Side-chain swaps in a 92-residue minibinder against a DUF45 domain-containing protein from Actinomycetota

The target site sets a mixed chemical problem. Its centre is a patch of strands where Val49, Leu60, Phe62 and Ala69 offer greasy surface, and a binder must cover this without leaving polar groups unsatisfied. Around the patch lie His51 and Lys52 on one side, the acidic Glu65 on another, and a proline pair, Pro45 and Pro46, in a loop. Backbone groups at Pro45, Glu65 and Trp66 are also open to hydrogen bonding. Every structure here is predicted, and each change in binding is a structure prediction model's own judgement of that variant's interface; nothing has been measured.

Target sequence: MASSEALRVYAAEDALENSSPTRALSMNDARAWITTIAENEDLDPPALVRHKMSSDLLGLAFSDEWCIAVRKAKPTQLLLLHELAHLACANKGHGAEFQRQLVEYVRKYVSITHAAELAQLLK

Starting binder sequence: DKELDALAKELQAAVEESPSLPLSDQANIDLIKLMGRMIQLQKGYAKIQRMKKEGSDPKEIARLEKEYKEKKESFKKALAVHKEVMKKAREQ

Backbone model:
């Protein structure tokens, strides 16, 4: 059962992807991209795996295993940053700390315009 | 580490078979976690080998080797449990 904060984040992300889609990356490109970001943020690069999961999920982050899992073969940049933000925030939900981290990752690694739109949508 | 390599092959076989089995959502999550743990074990082993080559503190190397061995044994047990789950699913 998703919290109200989680539902708000998912709605904002859906709206952002509808208006200003982020790139869909192959698993190899996604691994390289996430590795570069993690190193730039002084994080151990997480494992990135693709596997079957519940149809209402596109991704999961596992702090104990330091791993991101995605359901689709070409995860979007936004999805990858969403899961990385969970790892960066010690997987404590979708509250303000998570939202701030996500917006900052989008600003740094996608674009200032995407980040501004996302921040507005999260209000 | 030959044993870790064999475990990785066992895991990969489980991963390749899993889409054809009626596994629960939790069983699929457990398999994803094993995939992540294998990657961390491989990174841990590589780190220990690098430290040995660089002549790092022997006490720190010993500590990391003990931790690695314990995590590897825990992984081996978890993989065996998951393989039993898959065996039961295969029999459905």
């Amino acid at each position: 059962m998703a919290s109200s904060e989680a539902l708000r984040v998912y709605a904002a992300e859906d709206a952002l992807e509808n208006s200003s889609p982020t790139r869909a990356l192959s698993m190899n490109d996604a691994r390289a991209w996430i590795t570069t970001i993690a190193e730039n943020e002084d994080l151990d690069p997480p494992a990135l795996v693709r596997h079957k999961m519940s149809s209402d999920l596109l991704g999961l982050a596992f702090s104990d295993e330091w791993c991101i899992a995605v359901r689709k073969a070409k995860p979007t940049q936004l999805l990858l940053l969403h899961e990385l933000a969970h790892l960066a925030c010690a997987n404590k939900g979708h509250g303000a700390e998570f939202q701030r981290q996500l917006v900052e990752y989008v600003r740094k690694y996608v674009s200032i315009t995407h980040a501004a739109e996302l921040a507005q949508l999260l209000k | 580490d030959k044993e870790l390599d064999a475990l990785a092959k066992e895991l990969q076989a489980a991963v390749e078979e899993s889409p054809s089995l009626p596994l629960s959502d939790q069983a699929n999550i457990d398999l994803i976690k094993l995939m992540g743990r294998m990657i961390q074990l491989q990174k841990g082993y590589a780190k220990i080998q690098r430290m040995k080559k660089e002549g790092s503190d022997p006490k720190e190397i010993a500590r990391l080797e003990k931790e690695y061995k314990e995590k590897k044994e825990s992984f081996k047990k978890a993989l065996a449990v998951h393989k039993e789950v898959m065996k039961k699913a295969r029999e459905q």

The binder meets this site almost entirely through its helix 2. In the starting model, Asn28 hydrogen-bonds to the target's His51, Ile29 and Ile32 cover Phe62, and Ile32 also reaches His51 and Ala69. Lys33 lies against Phe62 and Glu65, Met35 against Val49, Arg37 against Glu65 and Ile39 against Ala47. Further along, Gln40 hydrogen-bonds to the backbone of Glu65 and Trp66, and Lys43 to the backbone of Pro45.

The first mutant combines Pro19 to Asp, at the end of helix 1, with Arg37 to Val, in helix 2. In silico, this pair should raise affinity for the target, and it becomes the current lead. Residue 19 makes only slight contact with the target's Lys52 before and after, while Val37 still rests on Glu65 as Arg37 did. The backbone of the binder's Ser18 gains a hydrogen bond to Lys52, and Gln40 loses its bond to the backbone of Glu65. An acidic residue near Lys52 is plausibly favorable on charge grounds, but the two swaps are not separated.

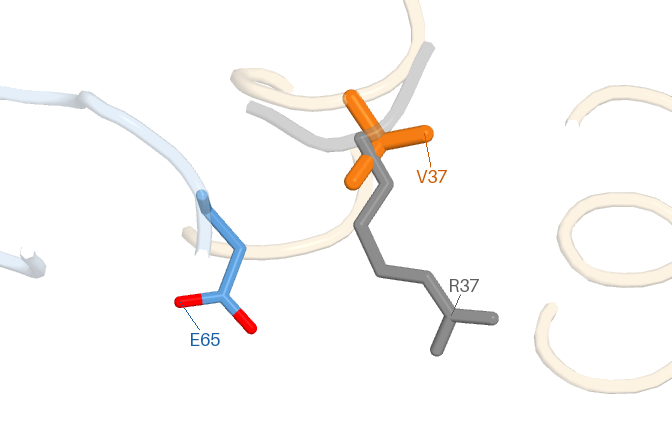
Close-up of the Arg37 to Val swap, with the old side chain in gray, the new one in orange and the target's Glu65 in blue. These views use one predicted model apiece and draw its polar contacts as dashes; the text follows the consensus of the predictions, so the two can differ.

The second mutant carries Ile32 to Met, at the middle of the helix 2 contact face, and Lys43 to Glu, near that helix's far end. With both swaps, predicted binding comes out stronger than for the current lead, so they are carried forward. Ile32 touches the target's His51, Phe62 and Ala69; Met32 keeps these and adds Met53 and Leu60. Glu43 gives up the hydrogen bond that Lys43 made to the backbone of Pro45 and settles on nothing. Met35 now also packs against His51. The longer methionine probably covers more of the greasy patch, though this pair alone cannot prove it.

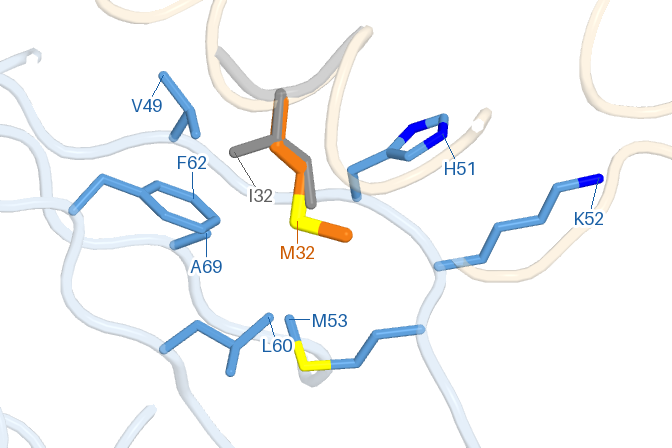
Close-up of the Ile32 to Met swap, with the target's Val49, His51, Lys52, Met53, Leu60, Phe62 and Ala69.

The next mutant pairs Met32 to Ile with Val37 to Arg, returning both positions to their starting residues. Benchmarked against the current lead, this variant is predicted to rank lower for binding, and the lead stays. Ile32 keeps His51, Phe62 and Ala69 but gives up Met53 and Leu60. Arg37 lies against Glu65, just as Val37 does. The lost coverage at 32 may explain the drop, but the effect of Arg37 is not isolated.

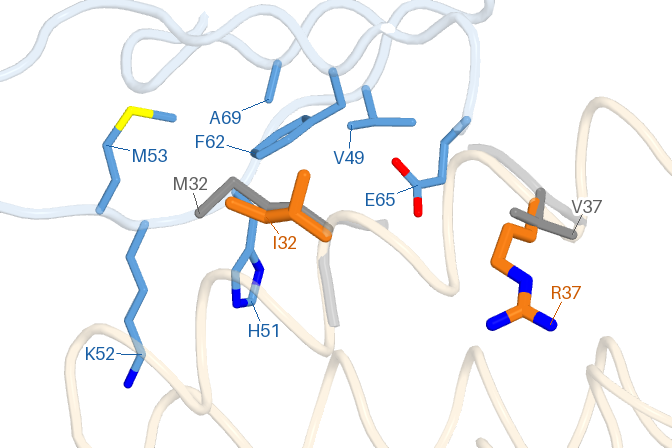
Close-up of the Met32 to Ile and Val37 to Arg swaps, with the target's Val49, His51, Lys52, Met53, Phe62, Glu65 and Ala69.

Met32 to Ile is then made alone. Versus the current lead, this mutant is predicted to bind far worse, and it is set aside. Ile32 holds on to His51 and Ala69 but loses Met53, Leu60 and Phe62. Nearby, Asn28 loses both its hydrogen bond to His51 and its packing there. Here the result belongs to one swap: the likely reason is that isoleucine, with its shorter reach, leaves part of the greasy patch uncovered.

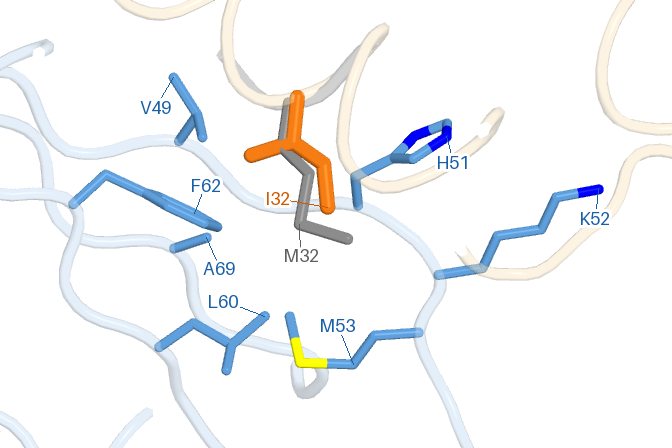
Close-up of the Met32 to Ile swap on its own, with the target's Val49, His51, Lys52, Met53, Leu60, Phe62 and Ala69.

Another mutant joins Met32 to Ile with Val37 to Gln. The double variant, set against the current lead, is a far weaker binder of the target by prediction, and is not kept. Ile32 again misses Met53 and Leu60, while Gln37 only grazes Glu65, where Val37 packs firmly. Since Met32 to Ile is costly alone, it probably accounts for much of the loss; what the uncharged, polar glutamine adds remains open.

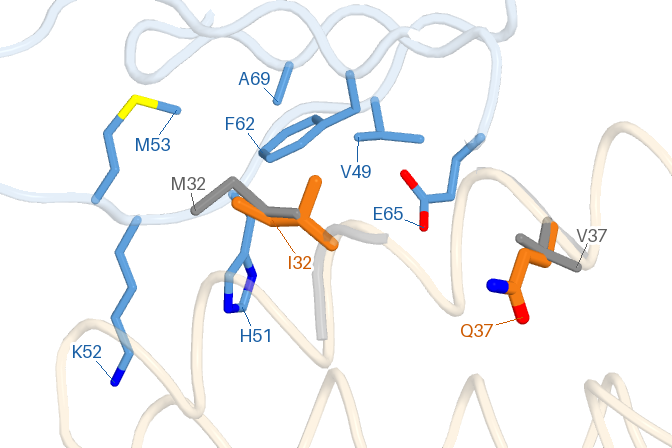
Close-up of the Met32 to Ile and Val37 to Gln swaps, with the target's Val49, His51, Lys52, Met53, Phe62, Glu65 and Ala69.

The following mutant couples Met32 to Ile with Lys69 to Glu, the latter in helix 3. In silico, the pair should lower affinity for the target by a wide margin, so the lead is unchanged. Residue 69 has no lasting contact with the target as either lysine or glutamate. Ile32 once more gives up Met53 and Leu60, and Asn28 stops packing on His51. The smaller coverage at 32 is the likelier cause, although a longer-range effect of the charge reversal cannot be excluded.

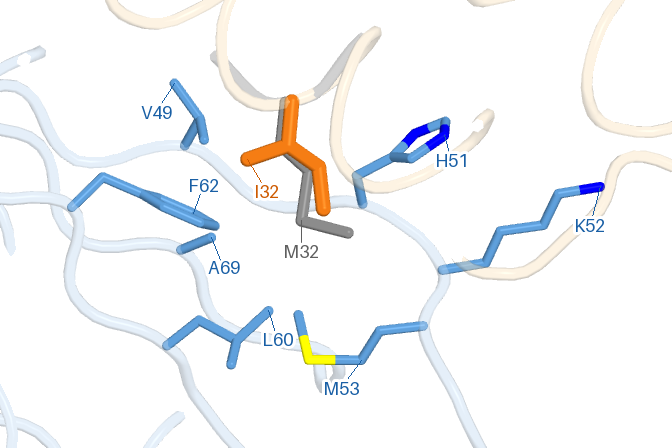
Close-up of the Met32 to Ile swap from this double mutant, with the target's Val49, His51, Lys52, Met53, Leu60, Phe62 and Ala69.

Two aromatic residues enter next: Leu21 to Phe, in the loop before helix 2, and Ile29 to Tyr, near the start of that helix. With these swaps, predicted binding comes out weaker than for the current lead, which stands. Phe21 loses the light touch Leu21 had on Lys52. Tyr29 keeps Phe62 and adds Leu60, and Asp19 forms a salt bridge with Lys52. The contacts therefore look richer, not poorer, and do not explain the result.

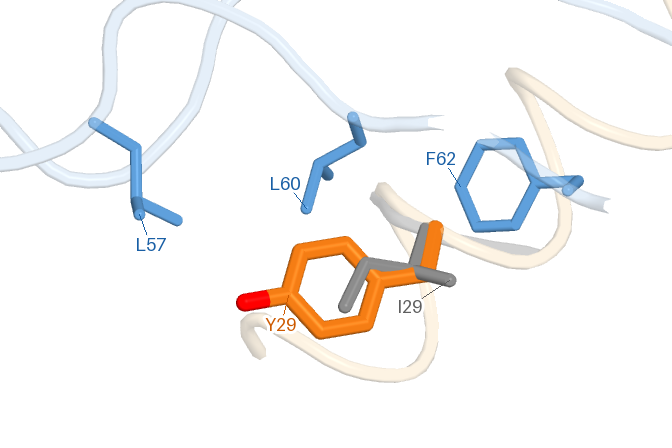
Close-up of the Ile29 to Tyr swap, with the target's Leu57, Leu60 and Phe62.

Lys33 to Thr changes a helix 2 residue at the edge of the patch. Benchmarked against the current lead, this variant is predicted to rank far lower for binding, and it is dropped. Lys33 lies along Phe62 and Glu65, but the model does not place Thr33 reliably, so its new contacts cannot be read. Threonine is shorter and uncharged, and so probably a poor partner for acidic Glu65.

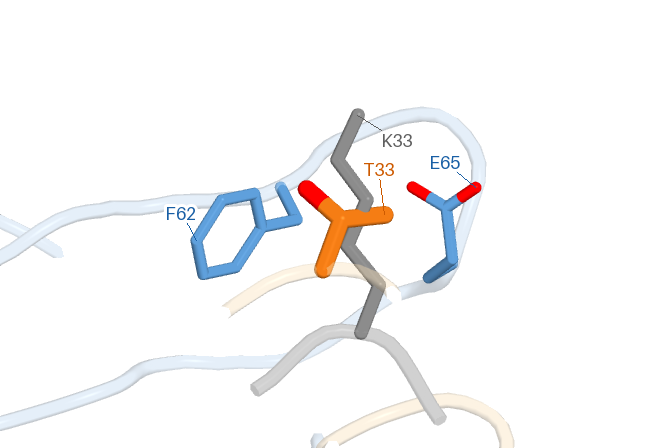
Close-up of the Lys33 to Thr swap, with the target's Phe62 and Glu65.

Leu21 to Gln and Met35 to Lys are tested together, one in the loop and one in the middle of helix 2. Versus the current lead, the double mutant is predicted to bind about equally well, and it is not carried forward. Gln21 loses the faint contact with Lys52. Lys35 keeps the packing of Met35 on Val49 and His51, and adds hydrogen bonds to His51 and to the backbone of Arg50. Around it, Asn28 stops packing on His51 but bonds to the backbone of Lys52. These gains and losses may roughly cancel.

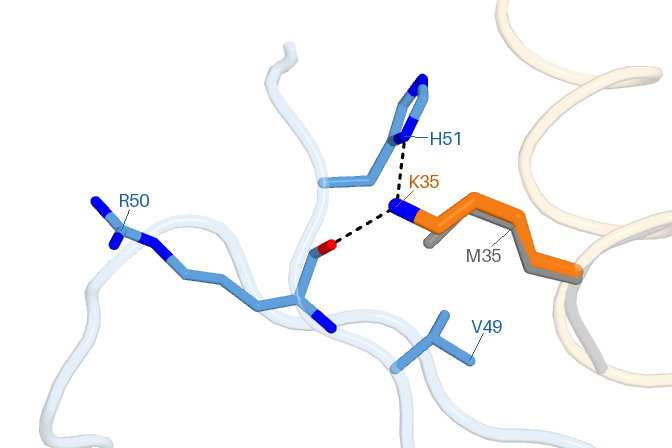
Close-up of the Met35 to Lys swap, with the target's Val49, Arg50 and His51.

Asn28 to Ser and Lys33 to Arg both fall on helix 2. The double variant, set against the current lead, is predicted to be a far weaker binder of the target, and it goes no further. Asn28 hydrogen-bonds to His51 and packs on His51 and Lys52; Ser28 hardly meets either. Arg33 retains Phe62 and Glu65 and forms a salt bridge with Glu65. The small serine is the more likely source of the loss, but the pair does not settle it.

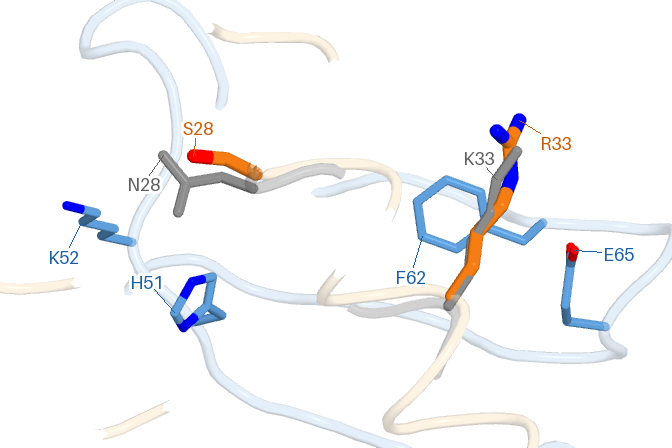
Close-up of the Lys33 to Arg and Asn28 to Ser swaps, with the target's His51, Lys52, Phe62 and Glu65.

Glu43 to Phe returns to the far end of helix 2. In silico, this single swap should raise affinity for the target, and the mutant becomes the current lead. Glu43 has no steady partner, whereas Phe43 lightly touches Pro45 and Pro46, and Gln40 gains a hydrogen bond to the backbone of Pro45. A nonpolar aromatic ring plausibly suits the proline pair better than a charged side chain does.

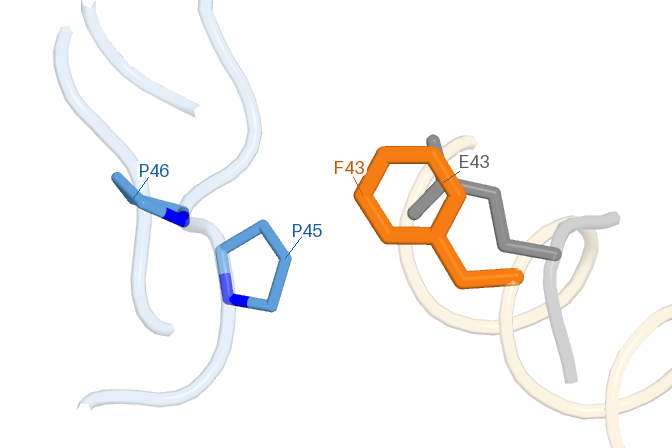
Close-up of the Glu43 to Phe swap, with the target's Pro45 and Pro46.

Leu21 to Ile comes with Lys33 to Leu in the next mutant. With both in place, predicted binding comes out far weaker than for the current lead, which is retained. Ile21 grazes Lys52 much as Leu21 does, and Leu33 still covers Phe62 and Glu65. What is missing is the positive charge at 33, a probable cost beside Glu65, though the loop swap is not ruled out as a contributor.

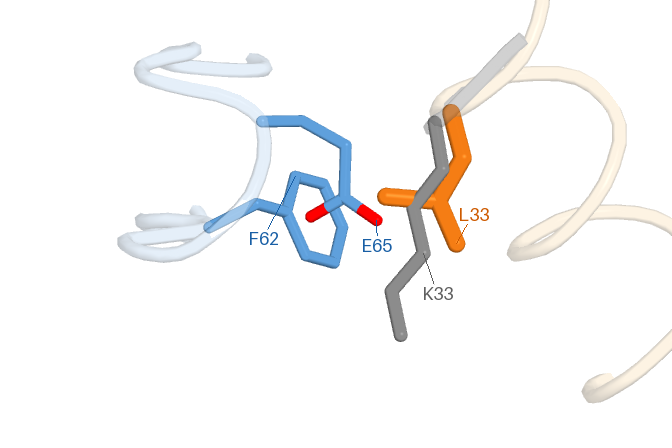
Close-up of the Lys33 to Leu swap, with the target's Phe62 and Glu65.

Val15 to Ala, in helix 1, is joined with Asn28 to Tyr. Benchmarked against the current lead, this variant is predicted to rank far lower for binding, and it is rejected. Residue 15 brushes His51 either way. Tyr28 still packs on His51 and Lys52 but lacks the hydrogen bond Asn28 makes to His51; Ser18 also loses its backbone bond to Lys52, and Met32 its packing on Leu60. The bulk of tyrosine may disturb these neighbours.

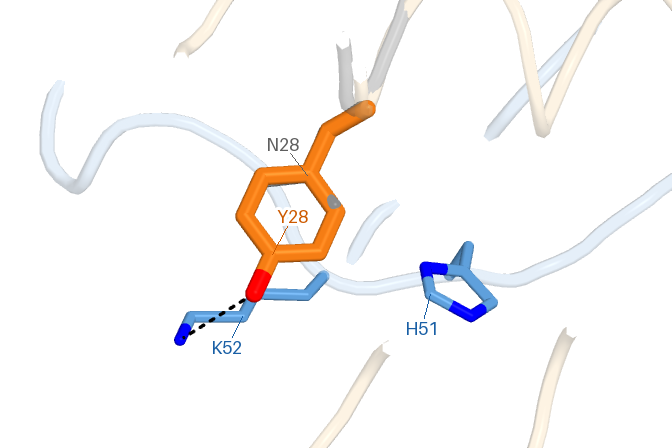
Close-up of the Asn28 to Tyr swap, with the target's His51 and Lys52.

Ile29 to Tyr reappears, now with Met35 to Asn. Versus the current lead, this pair is predicted to bind far worse, and the lead holds. Tyr29 reaches Leu60 but leaves Phe62, and Asn35 keeps Val49 but leaves His51. Asn28 loses its hydrogen bond to His51 and its packing on His51 and Lys52. Asparagine is shorter and more polar than methionine, probably a poor match for Val49, but the blame cannot be divided between the swaps.

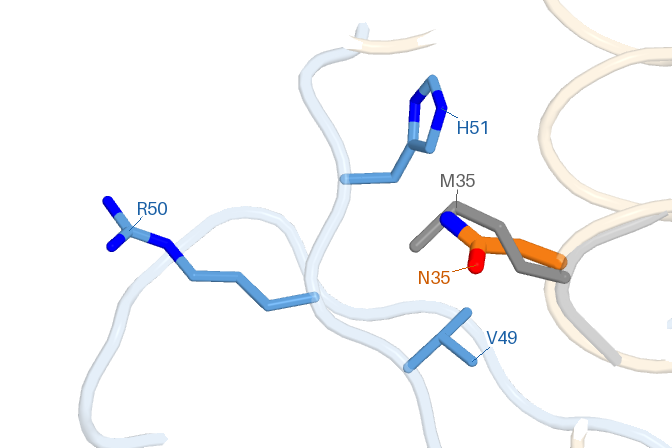
Close-up of the Met35 to Asn swap, with the target's Val49, Arg50 and His51.

Lys33 to Arg is now made by itself. The variant, set against the current lead, is predicted to be a roughly equivalent binder of the target, and the lead is kept. Arg33 packs on Phe62 and Glu65 as Lys33 does, and adds a salt bridge with Glu65. Both side chains are long and positively charged, which probably explains the tolerance. It also points to Asn28 to Ser as the damaging half of the earlier pair, although that test was made with Glu43 in place.

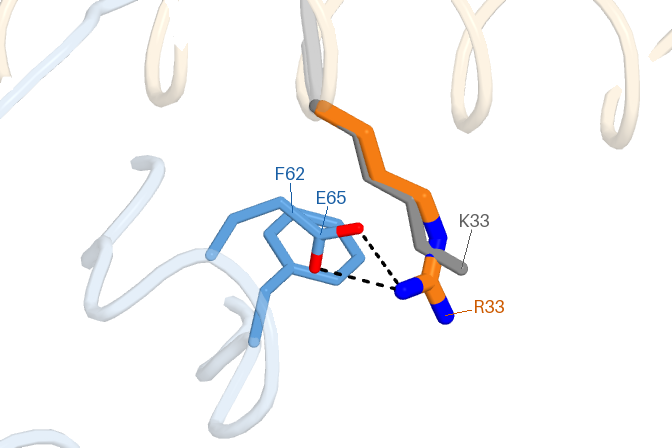
Close-up of the Lys33 to Arg swap on its own, with the target's Phe62 and Glu65.

Met32 to Val tests another smaller side chain at the centre. In silico, it should lower affinity for the target, and the lead is not replaced. Val32 packs only on His51, giving up Met53, Leu60, Phe62 and Ala69. Asn28 loses its bond to His51 and its packing there, while Phe43 packs more firmly on Pro45. As with isoleucine, the shorter side chain probably covers too little.

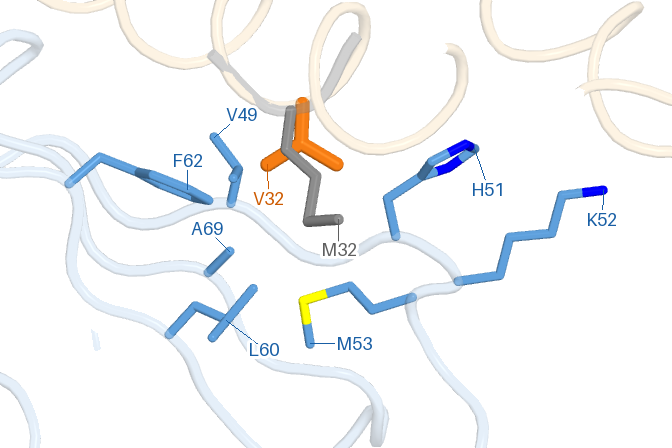
Close-up of the Met32 to Val swap, with the target's Val49, His51, Lys52, Met53, Leu60, Phe62 and Ala69.

The best design overall is the Glu43 to Phe mutant, which differs from the start by Pro19 to Asp, Ile32 to Met, Arg37 to Val and Lys43 to Phe. It is predicted to bind far better than the starting design.

Final binder sequence: DKELDALAKELQAAVEESDSLPLSDQANIDLMKLMGVMIQLQFGYAKIQRMKKEGSDPKEIARLEKEYKEKKESFKKALAVHKEVMKKAREQ

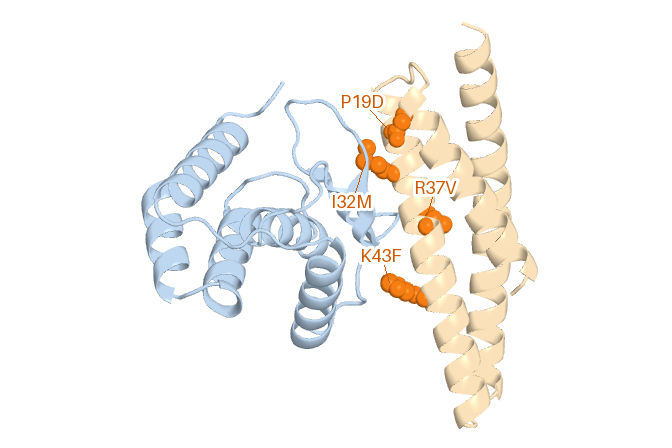
The whole final complex, with the target in pale blue, the binder in pale orange and the side chains that differ from the start as orange spheres.

For this target, the predictions favor a binder whose helix 2 carries the interface. Position 32 needs a long, flexible, nonpolar side chain: methionine spans His51, Met53, Leu60, Phe62 and Ala69, while isoleucine and valine each lose ground when tested alone. Position 33 wants a long, positively charged residue beside Phe62 and Glu65; lysine and arginine serve about equally, threonine is costly, and leucine fares badly in a pair. Position 28 appears to need asparagine for its hydrogen bond to His51, since serine and tyrosine both lose that bond, though each was tested with a second swap. Position 43 favors phenylalanine over glutamate near Pro45 and Pro46.

Other lessons are looser. Position 35 seems to accept methionine or lysine over Val49 and His51, while asparagine appears only in a losing pair. Isoleucine at 29 looks safer than tyrosine, which was never tried alone. Valine at 37 and aspartate at 19 arrive together in a favorable pair, so neither has proven value by itself. The main things to avoid are shortening the side chain at 32, removing the positive charge at 33, and giving up the asparagine at 28. Added contacts alone are not a reliable guide, as the first tyrosine mutant at 29 shows.